Nanobody design against Chitinophaga CheY

Target, the two-component chemotaxis response regulator CheY from Chitinophaga: MIKSILLIDDDADEISILNEAVEMAGSDSTCDWAEGAEKAYGVLRITKPDLILLDYNMPGADGLMCLTEIKKKKELQHIPVIMYSTCINFDMQREAMIKGAFRCIQKPASVYDLVKELKYLFAEV

Starting nanobody, numbered sequentially along the chain: QVQLVESGGGLAQAGGSLRLSCAASGRLFSIKVMAWFRQPPGKEREFVAAGRLDVDFTYYADSVKGRFTISRDNAKNTVYLQMNSLKPEDTAVYYCAASTLRPLTDAENFDYWGQGTQVTVSS

The two are predicted to dock like this:
């Protein structure tokens, strides 16, 4: 059961969209937000989410590097990390999957499509 | 408590083929990656190929890409390495490895290892 989600994304609008989709999916999961990789490392020192949504293309910090750092840590490596971005091409997907990403998801165009993705993910993890 | 047993090694001529098998047993619930590494004579262990068990995803070292194919039989919990167009440089002890979902190419990320099977390719 997914009870907590960490969104690592530099766009503040994304946490509002995620919260709406989680509510619409009928889930009581809580969503935390970290504006970039450095903030995420701080949050992950204190809490351990059940699922991480990680923006691939963040200014100043490569999402792929953030994924690699998370997967190096024994206490964090079990947490499924979803690469979650507006633009993910085939080569980006391959690199993330090599580094241990659970899935790569292109950000859906609508909240309803995000709800569908979340329901699928909740059944898988 | 995962056990991996390799088989299928042996002698081959350059240009020939061999198929390696890795049978997995034990508590396989958390295993998401199975991989092949090899150790050539006098060299360190190097990555050959990996496959994810949860999705259809495979990755190959550049030196074997196009010649080797990793595949699996989920019913038998067995992973295969089909090695075609063999070269003398492919001579090595081949190891099967398994892990949770961690970066696929670094030997240090694999918790379980088989005993190894010798592959020798003569010119």
């Amino acid at each position: 059961m997914i009870k907590s989600i960490l969104l690592i994304d530099d766009d503040a609008d994304e946490i509002s969209i995620l919260n709406e989709a989680v509510e619409m999916a009928g889930s009581d999961s809580t969503c935390d937000w970290a504006e970039g990789a450095e903030k995420a490392y701080g949050v992950l020192r204190i809490t351990k989410p059940d699922l991480i949504l990680l923006d691939y293309n963040m200014p100043g910090a490569d999402g792929l590097m953030c994924l690699t750092e998370i997967k190096k840590k024994k206490e964090l490596q079990h947490i499924p990390v979803i690469m979650y971005s507006t633009c993910i091409n085939f080569d980006m997907q391959r690199e993330a999957m090599i580094k241990g990403a659970f899935r790569c998801i292109q950000k859906p165009a609508s909240v309803y499509d995000l709800v569908k993705e979340l329901k699928y993910l909740f059944a898988e993890v | 408590q995962v056990q991996l047993v390799e088989s299928g090694g042996g002698l081959a001529q350059a240009g020939g083929s061999l198929r390696l098998s890795c049978a997995a047993s034990g508590r396989l619930f958390s295993i998401k990656v199975m991989a092949w590494f090899r150790q050539p004579p006098g060299k360190e262990r190097e990555f050959v190929a990996a496959g994810r068990l949860d999705v259809d995803f495979t990755y190959y070292a550049d030196s074997v890409k196009g010649r080797f194919t990793i595949s699996r039989d989920n019913a038998k919990n067995t992973v295969y390495l089909q090695m075609n167009s063999l070269k003398p440089e492919d001579t090595a002890v081949y190891y099967c490895a398994a892990s949770t979902l961690r970066p696929l190419t670094d030997a240090e990320n694999f918790d379980y290892w088989g005993q190894g099977t010798q592959v020798t390719v003569s010119s």

All structures and binding effects described here came from computational prediction, not from laboratory measurement.

1. F29S/V55F was evaluated, and this binder was predicted to bind more strongly than the starting design. In CDR2, V55 had only grazed the target's M97 and R103, whereas the larger phenylalanine packed against both. CDR1 position 29 made no steady target contact with either side chain. The added packing was the likelier cause, though the changes were not separated. Both were carried forward.

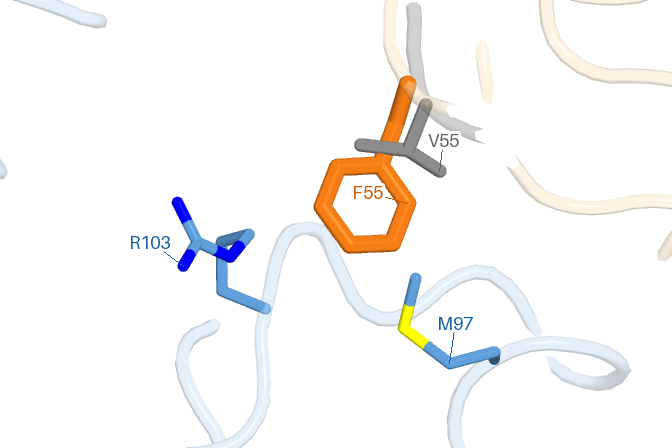
V55F beside target M97 and R103, with the old side chain in gray, the new one in orange and target residues in blue. The close-ups each come from a single predicted structure, whose polar contacts are dashed; some don't hold up in repeat predictions, and the text doesn't count them.

2. When F57M was introduced, the modelled complex was weaker than with the best design so far. The CDR2 phenylalanine had covered the target's helical residues R94, M97 and I98, but methionine reached only the last two. The binder's Y59 also lost R94, and its L101 lost a backbone hydrogen bond to target K71. New hydrogen bonds from binder R52 and T58 apparently did not compensate.

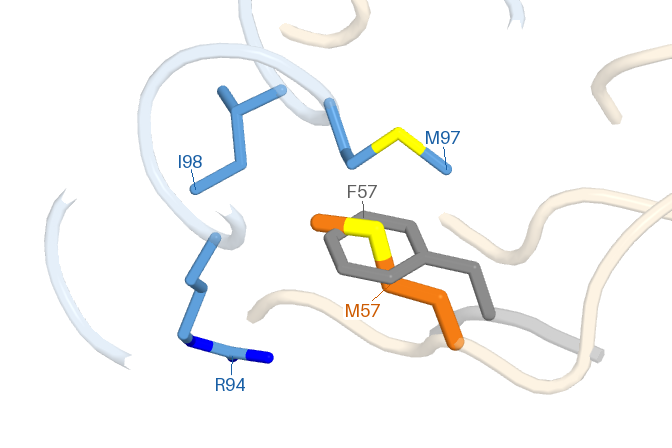
F57M with target R94, M97 and I98.

3. Introduced together, R52L/Y59I/T100Q severely impaired predicted binding. No reliable pose emerged. Previously, R52 in CDR2 had hydrogen-bonded to the backbone of target A101 and F102, Y59 had rested on target R94 and I98, and T100 in CDR3 had lain against target H78. Leucine cannot donate arginine's side-chain hydrogen bonds, a plausible cause, although any of the changes could have contributed.

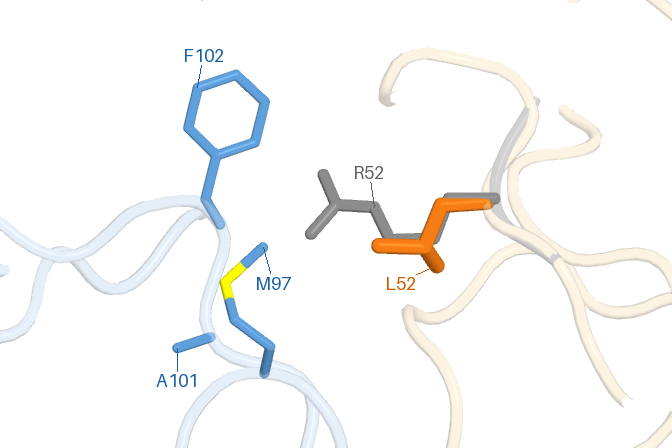
R52L laid onto the earlier design's pose, with target M97, A101 and F102.

4. Under Y59P/R102S, predicted affinity moved downward. Proline at binder position 59 kept target I98 but lost R94. In CDR3, R102 had packed against target Q77, while serine merely brushed Q77 and I98 through G100. A new salt bridge between binder D111 and target K74 did not rescue the variant. Reduced packing or proline's backbone restriction may have been responsible.

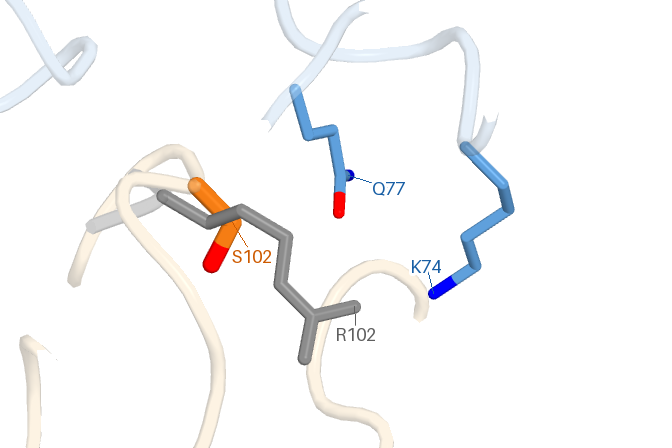
R102S with target K74 and Q77.

5. Y59S was evaluated alone, and this binder was predicted to bind about as strongly as the best design so far. Serine, like proline, kept target I98 and lost R94. Meanwhile, binder T58 gained a backbone hydrogen bond to R94, and binder K65 moved away from that like charge. The tyrosine ring therefore seemed dispensable here, but with no gain the change was not kept.

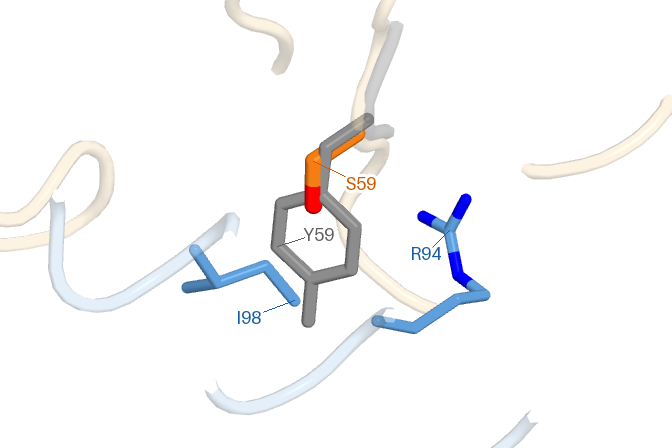
Y59S with target R94 and I98.

6. With F55E/R102V, the predicted complex was far weaker. The binder no longer settled into a dependable pose. F55 had packed on target M97 and R103, and binder R102 on target Q77. Glutamate might have paired with the target's arginine, but a charge is a poor partner for methionine, and valine has little of arginine's reach. Either change could have done the damage.

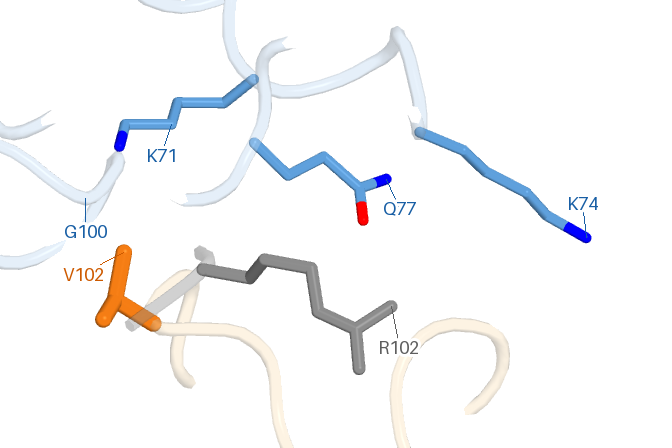
R102V with target K71, K74, Q77 and G100.

7. P103A/L104V had essentially no effect on predicted binding. In CDR3, proline had packed against target K71 and K99, whereas alanine only skimmed I98, K99 and G100. Valine preserved L104's packing and its backbone-to-backbone hydrogen bond with target I98. Nearby, binder L101 traded target K71, G100 and F102 for Q77 and H78, and binder R102 picked up G100. The loop appeared to absorb the smaller side chains by rearranging, and neither change was kept.

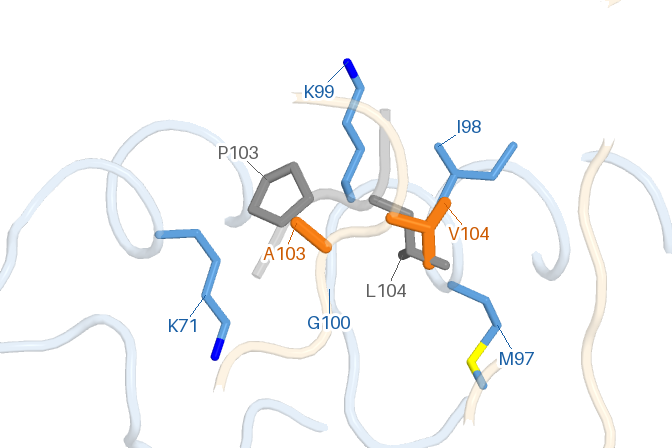
P103A/L104V with target K71, M97, I98, K99 and G100.

8. Under R52L/R102G, predicted affinity fell steeply. The variant had no convincing placement on the target. It removed both the arginine that bonded to the backbone of target A101 and F102 and the one that packed on target Q77. R52L had now appeared in two large losses, which cast suspicion on it, though glycine could also have loosened CDR3.

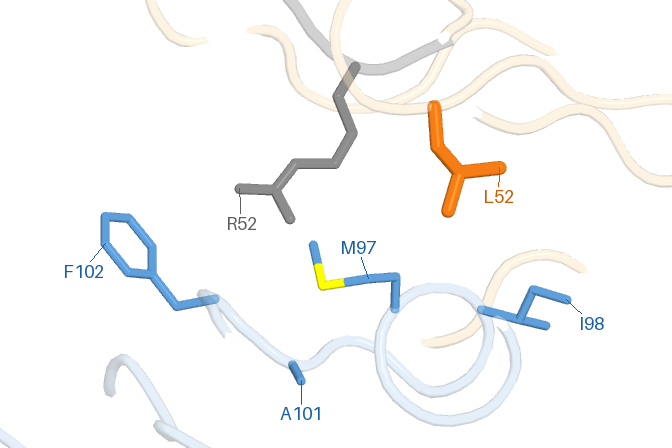
R52L with target M97, I98, A101 and F102.

9. D54W/Y59E/L104Y was evaluated, and this binder was expected to bind far more weakly than the best design so far. Its pose could not be established. D54 in CDR2 had been in marginal contact with target F102, while Y59 and L104 had both packed on target I98. Two bulky rings may have crowded the interface, or glutamate may have sat poorly beside that isoleucine.

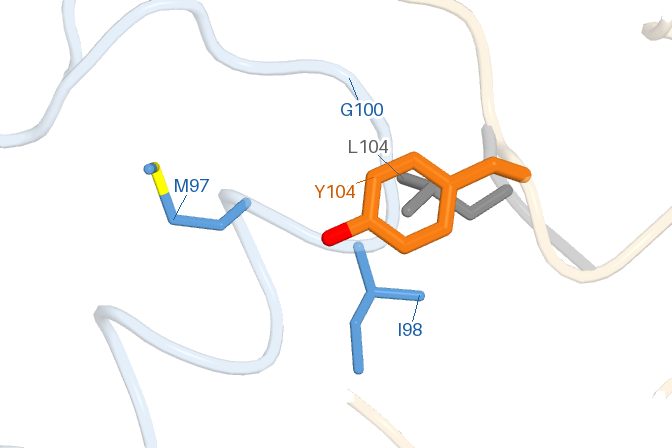
L104Y with target M97, I98 and G100.

10. When F57I/L101F was introduced, the modelled complex was much weaker. Again there was no trustworthy pose. F57 had spanned target R94, M97 and I98, and binder L101 had packed on target G100 and F102 while its backbone bonded to K71. Both replacements were still hydrophobic, so shape was the likelier problem, whether isoleucine's branching near the backbone or phenylalanine's bulk in CDR3.

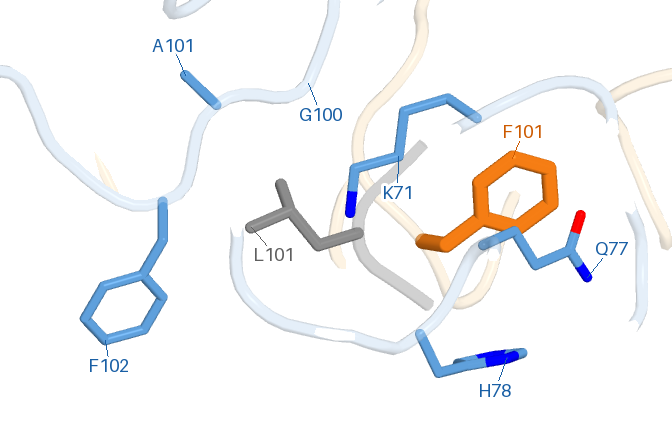
L101F with target K71, Q77, H78, G100, A101 and F102.

11. Introduced alone, R52G greatly impaired predicted binding. No reliable pose remained once the side chain that bonded to the backbone of target A101 and F102 was gone. This variant isolated position 52. Together with the two R52L variants, it suggested that arginine anchored CDR2 by donating hydrogen bonds to backbone carbonyls, which neither glycine nor leucine can do with a side chain.

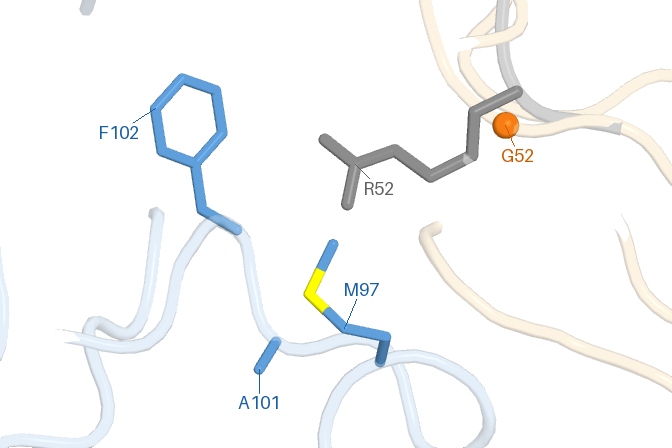
R52G laid onto the earlier design's pose, with target M97, A101 and F102.

12. Under L104M, predicted affinity moved upward. Methionine made the same contacts as leucine, packing on target I98 and sharing a backbone hydrogen bond with it, so the contacts did not explain the gain. A flexible, unbranched side chain may simply have fitted more comfortably. L104M joined F29S/V55F in the best design so far.

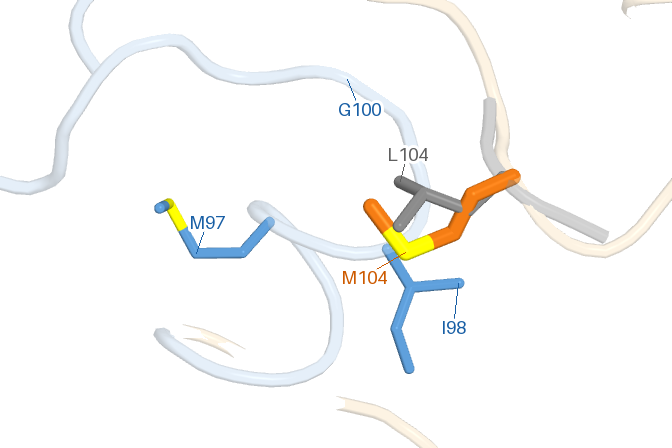
L104M with target M97, I98 and G100.

13. F55V/F57M/L101S was evaluated, and this binder was predicted to bind more strongly than the best design so far. The pose shifted. Back as valine, position 55 packed on target M97 without R103, and M57 now covered R94 as well as M97 and I98. S101 gave up leucine's contacts with target K71, G100 and F102 to pack against and hydrogen-bond with Q77. Binder R52, T58 and T100 gained hydrogen bonds to target M97, R94 and H78, respectively. Binder R52 and K65 also moved clear of target arginines, although Y59 lost its packing on R94. F57M had been unfavorable alone, so its value seemed to depend on its neighbors and the pose. All three changes were carried forward, with none individually credited.

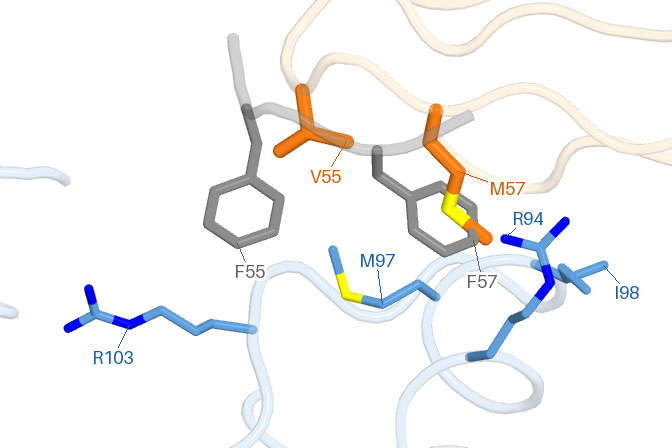
F57M and F55V with target R94, M97, I98 and R103.

14. With Y59S/S101G, the predicted complex was far weaker. Serine at binder position 59 still packed on target I98. Glycine, however, lost S101's hydrogen bond to target Q77 and made only slight contact with Q77 and H78, while N109 in CDR3 lost its bond to the backbone of target K71. Since Y59S had been neutral in an earlier background, S101G was the likelier cause.

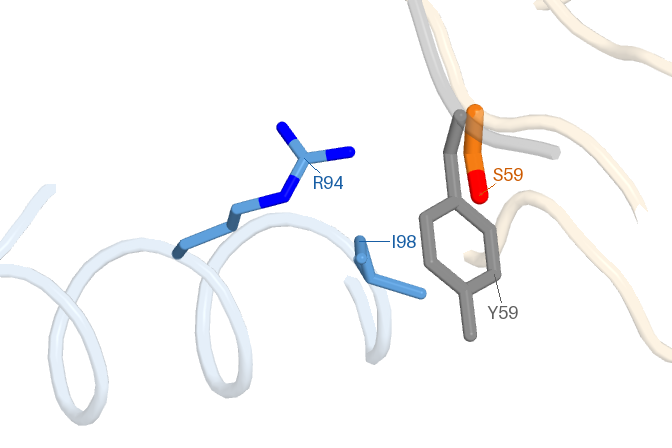
Y59S with target R94 and I98.

15. M57R/P103G/N109Q sharply impaired predicted binding. No credible pose was found. M57 had packed on target R94, M97 and I98, binder P103 on target K71, K99 and G100, and N109 had hydrogen-bonded to the K71 backbone and Q77. Arginine may have been repelled by R94, glycine may have slackened CDR3, and the longer glutamine may have misplaced its amide. These possibilities were not separated.

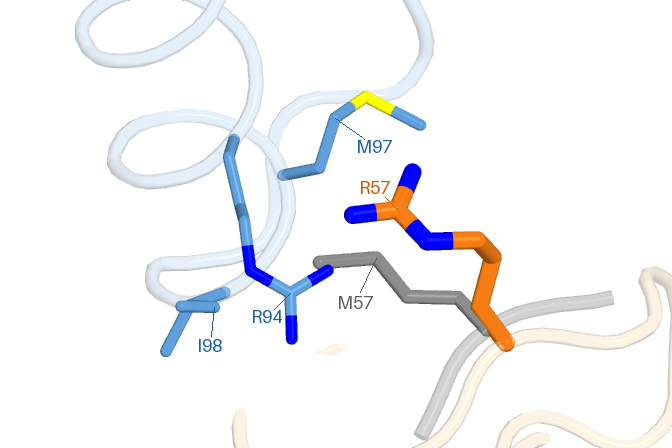
M57R laid onto the earlier design's pose, with target R94, M97 and I98.

16. Under S101M, predicted affinity dropped a long way. Methionine packed on target Q77 and H78 but lost serine's hydrogen bond to Q77. The bonds from binder T100 to target H78 and from N109 to target K71 disappeared too. Leucine had been tolerated here before the pose shifted, but in the new pose a small hydroxyl side chain appeared to support a polar network that packing could not replace.

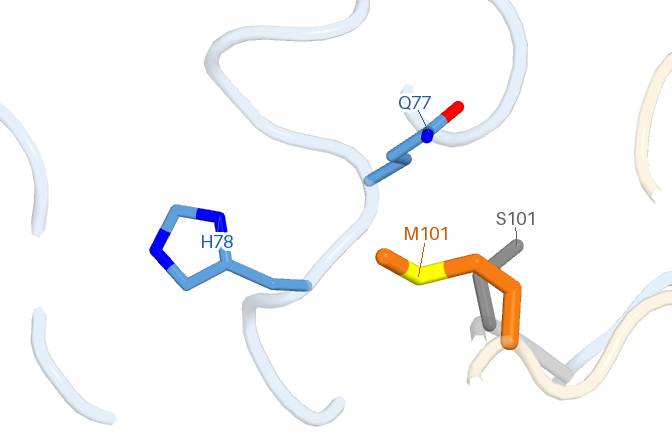
S101M with target Q77 and H78.

The best design overall was variant 13, which carried F29S/F57M/L101S/L104M relative to the start, with position 55 returned to valine. It had a confidently modelled interface and was predicted to bind far more strongly than the starting design.

Final sequence: QVQLVESGGGLAQAGGSLRLSCAASGRLSSIKVMAWFRQPPGKEREFVAAGRLDVDMTYYADSVKGRFTISRDNAKNTVYLQMNSLKPEDTAVYYCAASTSRPMTDAENFDYWGQGTQVTVSS

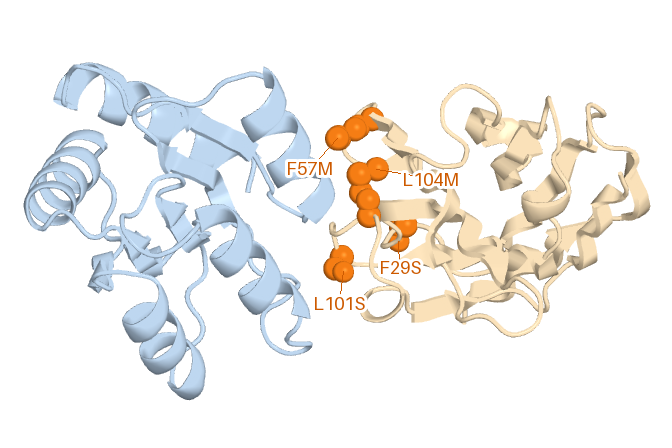
The whole final complex, with the target in pale blue, the binder in pale orange and side chains that differ from the start as orange spheres.

On the target's helical patch of R94, M97 and I98, the predictions favored hydrophobic side chains of suitable shape: binder V55 and M57 in the final pose, and methionine over leucine at 104. Backbone hydrogen bonds from binder T58 to target R94 and from M104 to I98 accompanied that packing. They also favored keeping binder R52, which bonded to the backbone of target M97 and A101.

At the target's Q77 and H78 loop and nearby K71, the predictions favored short polar side chains, with serine at binder position 101 flanked in the network by T100 and N109. Binder Y59 and P103 tolerated smaller residues in some variants, while every variant that replaced binder R102 fared worse, always alongside another change. The clearest things to avoid were removing R52 and giving up the S101 hydroxyl in the final pose. New charges beside the hydrophobic patch and bulky rings at binder positions 54, 101 or 104 were also disfavored, though only on the evidence of combined changes.